Engineer: The target is an NAD(P)H-dependent oxidoreductase from Actinomycetes: MTTLGYIVGSLSRDSINRRLAQALVAAAPTGCEFVEIPIVGLPQYNPDHDHMYPPAAARLKALIETVDGVVVVTPEYNRTFPGALKNAIDFASRPWGETSWTGKPVALLGTGLNSAGTAVAQSHLRSVLTYCGAQVLGLPETCVPWSEDLFDADGRPSATLSDQLTSFLVATLAHTRRYAA

The starting minibinder is: MIEILDAKLFGADEKEAVYKFLVRFDNGIVRRVAAVQDADGNWSVIGFSGDPLDKEQVEDYLNENMR

Predicted structure:
Amino acid sequence: MTTLGYIVGSLSRDSINRRLAQALVAAAPTGCEFVEIPIVGLPQYNPDHDHMYPPAAARLKALIETVDGVVVVTPEYNRTFPGALKNAIDFASRPWGETSWTGKPVALLGTGLNSAGTAVAQSHLRSVLTYCGAQVLGLPETCVPWSEDLFDADGRPSATLSDQLTSFLVATLAHTRRYAA
Amino acid sequence: MIEILDAKLFGADEKEAVYKFLVRFDNGIVRRVAAVQDADGNWSVIGFSGDPLDKEQVEDYLNENMR
Repeated sequence: MTTLGYIVGSLSRDSINRRLAQALVAAAPTGCEFVEIPIVGLPQYNPDHDHMYPPAAARLKALIETVDGVVVVTPEYNRTFPGALKNAIDFASRPWGETSWTGKPVALLGTGLNSAGTAVAQSHLRSVLTYCGAQVLGLPETCVPWSEDLFDADGRPSATLSDQLTSFLVATLAHTRRYAA
Repeated sequence: MIEILDAKLFGADEKEAVYKFLVRFDNGIVRRVAAVQDADGNWSVIGFSGDPLDKEQVEDYLNENMR
């Protein structure tokens, strides 16, 4: 059994990246389970709190440390990933010497309104998470341009999206199982 | 009976405390389990995936032994 945590990088309740995350979770094969790692409700990271973390940030760190791998589902805001997602990464990287990212298998996907499908946000995330010590999956790059055709009237993913999500999960699970402690 | 092999406090305020436990289950499998203790001393496991009976067993143990 492999447990994947997933972080939705948007705080918006109706985010297209939450819809993408839900489709990913529904595509989980036998032997894979998902747990959401919420970032809503986090205060702004401040090193003055490193001596005693607020409960929302402590929950974030504890969830990251208990799952086998982490999937980050990100929008692209202003040519990068959202500030709220960076804030969560910062909290989980601290206190100094206690980063939750060291050795953590991570995979990235996202959807966005332009044809790049969050590619720049994902490029920046790879740099940040690699610096924090995570083992970030290199391929496939799962950057999904948003369109109304991604989901049918019943909310099911298109055949093309379904194939992308399956390929992503196969690679993510292999990566996670290689590096999970 | 489960066994708590290790415990780490991640953070707290006046309302709750958040821990990670290393738990050995009856079948010998060891798992990391996140849990929260509220102000009344009641424990809840968070983010647990897998057998609901295993989740309940950890919660029962913590509530009986770690108040």

Analyst: All structures and binding outcomes here are computed predictions, not measurements.

Engineer: Is A12→F + E16→R + S49→T likely to hurt the interaction?

Analyst: Yes, the prediction is far worse, with no reliable placement of the binder. Originally, A12 makes a backbone hydrogen bond with target Y53, E16 forms a salt bridge with target R59, and S49 hydrogen-bonds to target T3 and E33. Arginine facing R59 could repel it, but that is only an inference.

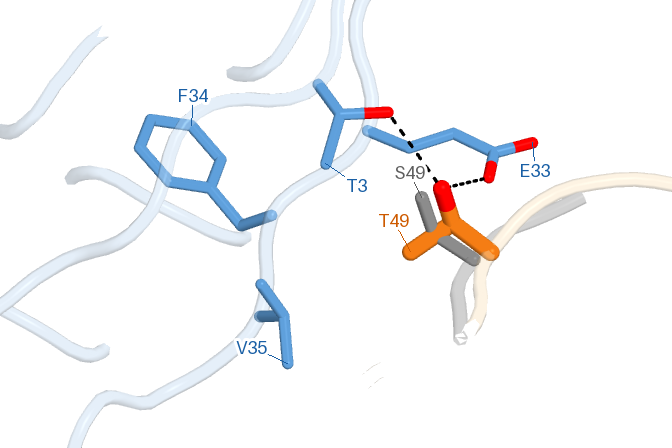
S49→T near target T3 and E33, with the old side chain gray, the new one orange and target residues blue. Only one of the repeated predictions is pictured each time, with dashes for its possible hydrogen bonds; the description keeps to bonds found in a majority of the models.

Engineer: Would A34→S + V36→D count as affinity-maturing?

Analyst: No, it erodes predicted affinity. On the binder's third strand, D36 gains a salt bridge with target R59, but serine mostly loses alanine's contact with target A62. A polar group may suit that small nonpolar spot poorly.

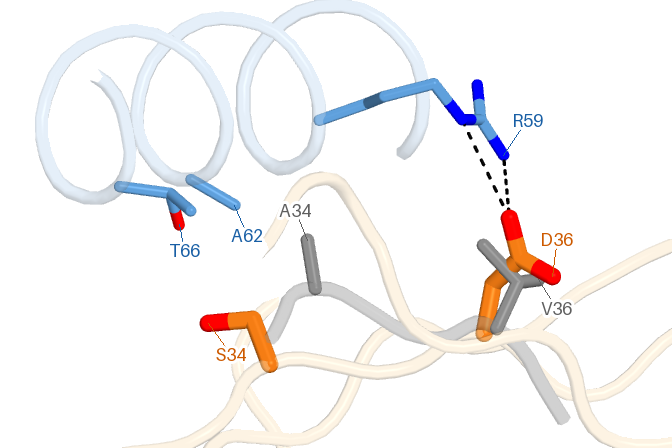
A34→S + V36→D with target R59, A62 and T66.

Engineer: Is binding preserved with A12→E + K20→D + R32→W?

Analyst: No, predicted binding falls sharply. E12 keeps the backbone bond and touches target M52. However, D20 replaces a salt bridge to target E65 with likely repulsion, and W32 loses arginine's contact with target T66.

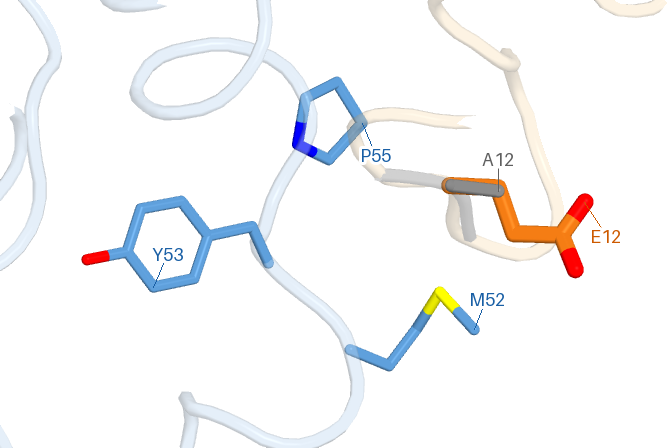
A12→E beside target M52, Y53 and P55.

Engineer: True or false: F10→I + V18→I + V36→K strengthens binding.

Analyst: False; predicted binding is essentially unchanged, so the starting design remains the running best. I10 keeps target A58 and A62, loses K61 and E65, and adds a backbone bond to Y53. I18 retains valine's contacts, while K36 puts positive charge near target R59. Gains and losses may cancel.

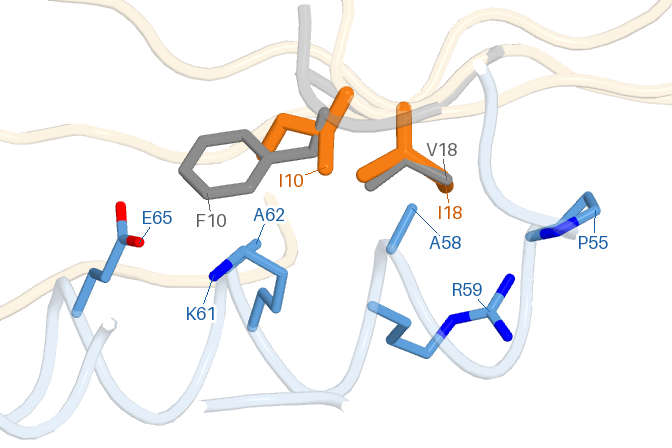
F10→I + V18→I against target P55, A58, R59 and A62.

Engineer: Would D13→Y + V18→I + I46→Y help or hurt?

Analyst: Hurt, and badly, in the prediction. Y46 hydrogen-bonds to the backbone of target R59 but loses L63. Positions 13 and 18 both lose target P55, and binder A12's bond to Y53 disappears. The larger side chains may displace the binder.

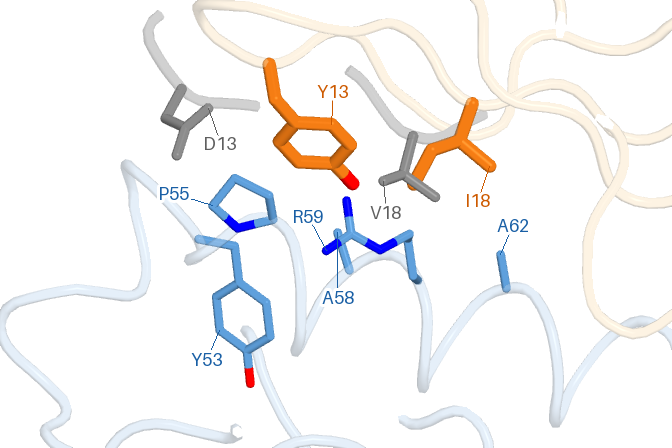
V18→I + D13→Y near target P55, A58 and R59.

Engineer: Does V36→D + S49→A make the binder less effective?

Analyst: No, it is predicted to be more effective, and this candidate becomes the running best. Aspartate turns valine's simple contact with target R59 into a salt bridge. Loop residue A49 still touches target E33 without serine's hydrogen bonds, which apparently are dispensable. Since D36 also appears in the weaker candidate with S34, its companion change seems to matter.

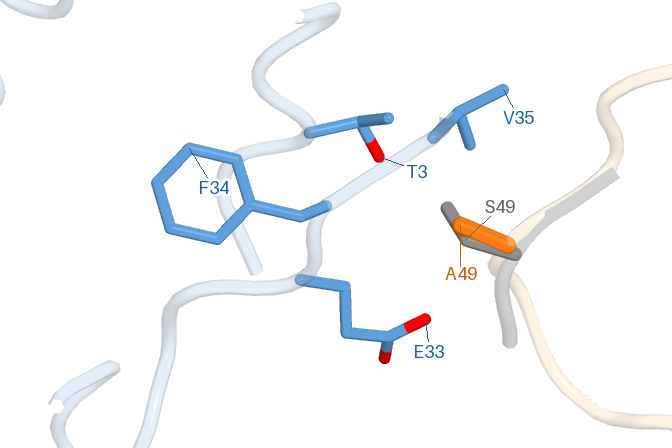
S49→A beside target T3 and E33.

Engineer: Is V33→L + D36→E likely to hurt?

Analyst: Yes, it likely does. Position 33 only grazes target T66 either way, and E36 keeps the bridge to R59, but binder I46 loses target L63. The longer side chains may shift the fit.

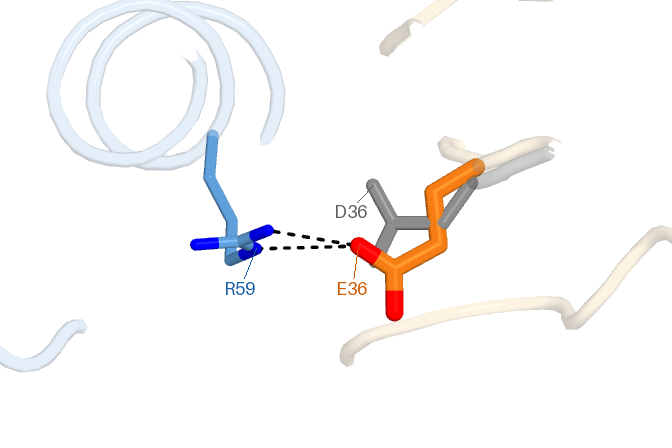
D36→E beside target R59.

Engineer: Would E16→K + K20→E mature affinity?

Analyst: No, predicted affinity drops. Both second-strand salt bridges give way to probable repulsion: K16 faces target R59, and E20 faces target E65. Swapping charges preserves the binder's net charge but mismatches both partners.

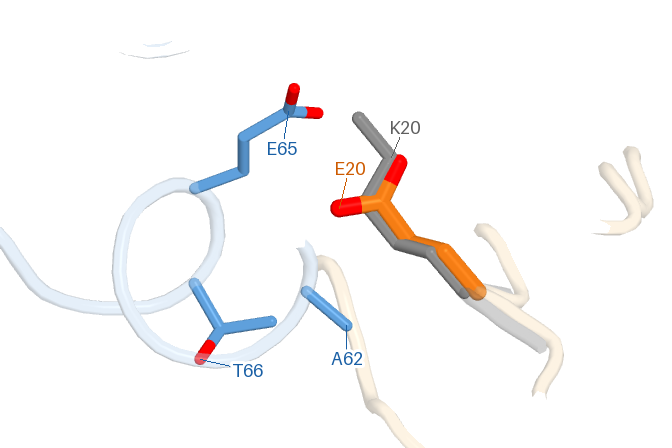
K20→E near target A62, E65 and T66.

Engineer: Does binding survive F10→N + D36→W?

Analyst: It is greatly reduced in the model. Phenylalanine spans target A58, K61, A62 and E65, whereas small, polar asparagine reaches only A58. Tryptophan gives up the R59 salt bridge and finds no lasting partner.

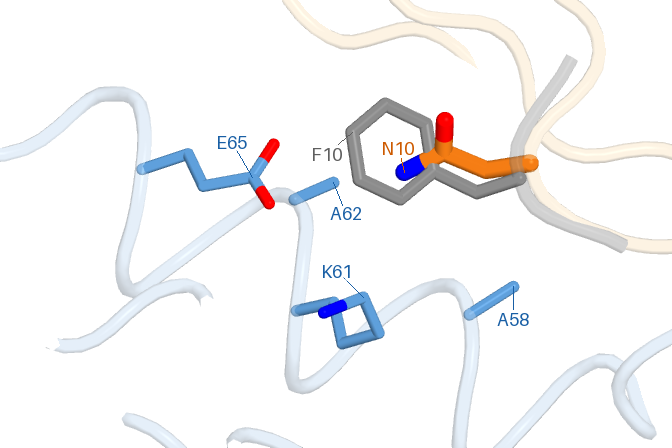
F10→N opposite target A58, K61, A62 and E65.

Engineer: True or false: D13→A + V33→L + A34→Q strengthens binding.

Analyst: False; predicted binding is much weaker, and no dependable complex emerges. In the running best, D13 rests on target P55 and A34 on A62. Glutamine may be too large there, though the cause is unresolved.

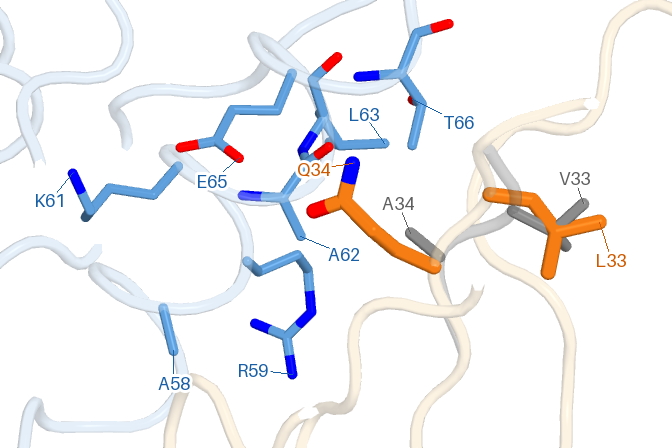
A34→Q + V33→L laid onto the earlier design's pose, near target A62 and T66.

Engineer: Would K8→Q + A49→S help or hurt?

Analyst: Hurt, according to the prediction. Neutral glutamine loses the binder's first-strand salt bridge to target E98. Serine regains a hydrogen bond to target T3, which apparently does not compensate.

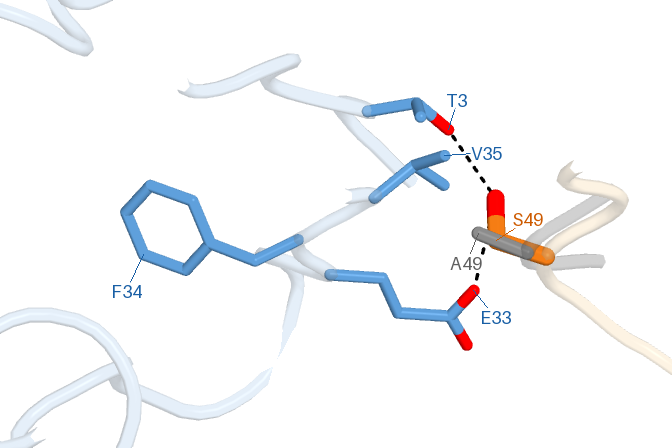
A49→S beside target T3 and E33.

Engineer: Does I2→V + F10→M + K20→R make the binder less effective?

Analyst: No, it is predicted to be far more effective, and becomes the running best. Position 2 makes no lasting contact either way. M10 covers target A58, K61 and A62 but releases E65, while R20 keeps the E65 bridge and releases T66. Binder V18 regains target R59, and A49 reaches T3. Flexible methionine and arginine's broad charged group may seat the binder better, but neither can be credited alone.

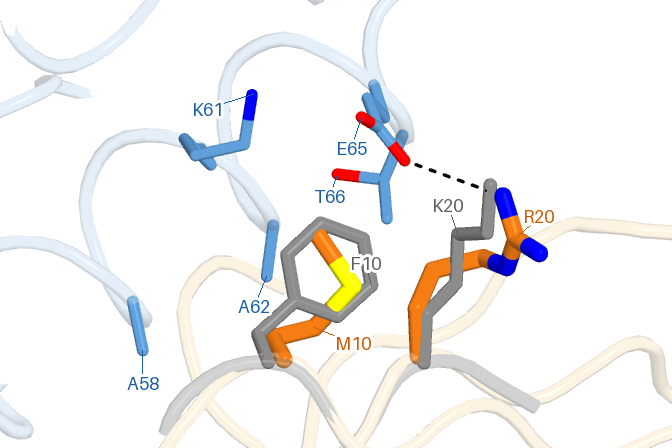
F10→M + K20→R along target A58, K61, A62, E65 and T66.

Engineer: Is D13→Y + Y19→L likely to damage the interaction?

Analyst: Yes, severely, the model suggests. Y13 adds target M52 to its P55 contact, and L19 loses tyrosine's faint touch on A62. Binder K8 switches from target E98 to E65, L9 loses M52, and M10 loses A58. The first strand seems to shift, despite a new bridge from binder R31 to target E33.

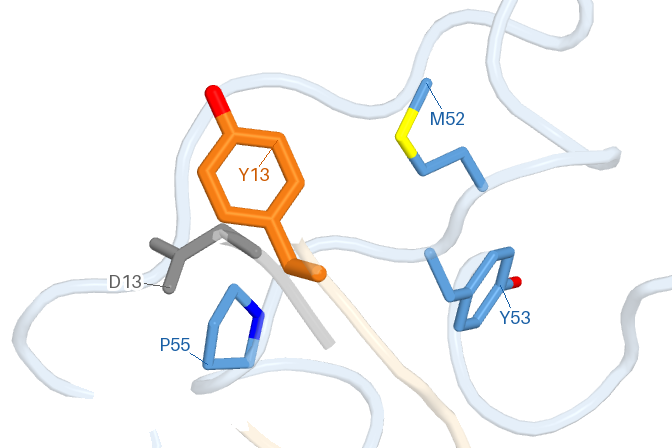
D13→Y near target M52, Y53 and P55.

Engineer: Would R20→D + G47→Y be affinity-maturing?

Analyst: No, predicted affinity falls steeply. Tyrosine reaches much further than the loop glycine, hydrogen-bonding to target T3 and E33 and lying against V35 and L63. But D20 confronts target E65 with another negative charge, and binder V18, R32 and A34 lose their hold on R59, T66 and A62, respectively. Repulsion, crowding or both may outweigh the additions.

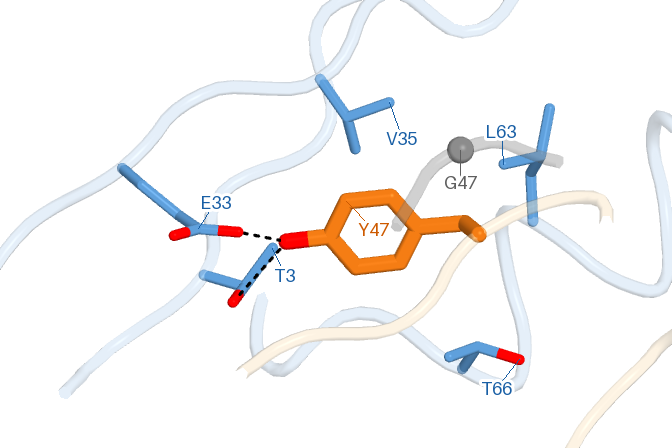
G47→Y among target T3, E33, V35 and L63.

Engineer: Is binding preserved with K8→Y + D13→F + E16→R?

Analyst: No, it is predicted to be far weaker. Y8 trades the salt bridge with target E98 for a hydrogen bond, and R16 sets positive charge against target R59. F13 still touches P55, but binder A12 loses its backbone bond to Y53.

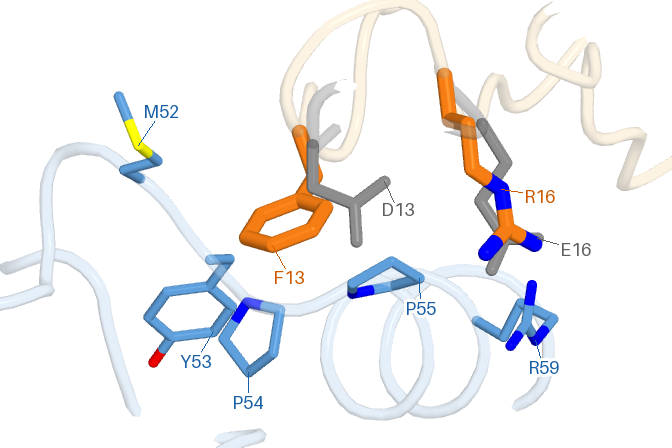
D13→F + E16→R near target Y53, P55 and R59.

Engineer: True or false: D13→Y + Y19→L + G50→E strengthens binding.

Analyst: False; predicted binding weakens greatly. Y13 keeps target P55, and L19 again finds no partner. E50 replaces glycine's backbone hydrogen bond to target E33 with an acid facing an acid, and binder E16 loses P55 and R59. The first two changes already fare badly together, so E50's share is unclear.

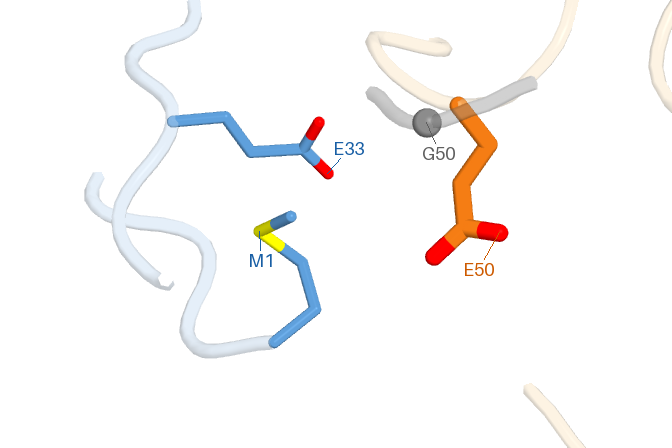
G50→E near target M1 and E33.

Engineer: Which design is best overall?

Analyst: The one carrying I2→V + F10→M + K20→R + V36→D + S49→A, predicted to bind far better than the start: MVEILDAKLMGADEKEAVYRFLVRFDNGIVRRVAADQDADGNWSVIGFAGDPLDKEQVEDYLNENMR

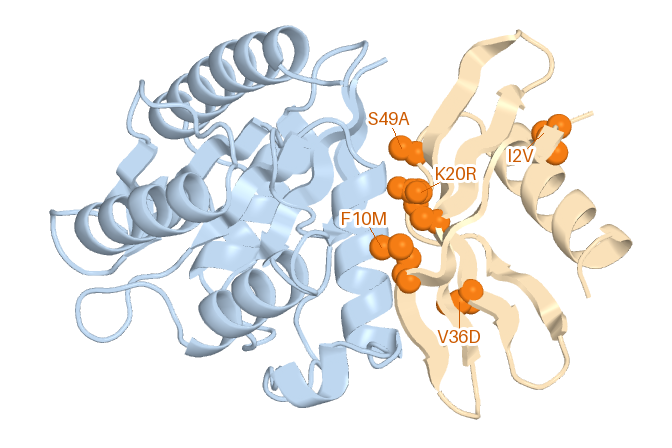
The final complex, with the target pale blue, the binder pale orange and side chains that differ from the start as orange spheres.

Engineer: What does this target want from a binder?

Analyst: The predictions favor nonpolar side chains against the target helix around P55, A58 and A62: methionine at binder position 10, valine at 18, alanine at 34 and isoleucine at 46. Around these, they favor complementary charges, with binder E16 and D36 facing target R59, R20 facing E65, and K8 facing E98. The best design also keeps backbone bonds from binder A12 to target Y53 and from G50 to E33, with a small alanine at 49.

They disfavor acids at binder position 20, bases at 16, polar residues at 34 and replacing D13, especially with an aromatic ring. Every candidate combines changes, so these preferences are inferences, but added bulk or hydrogen bonds repeatedly fail to make up for disturbed contacts.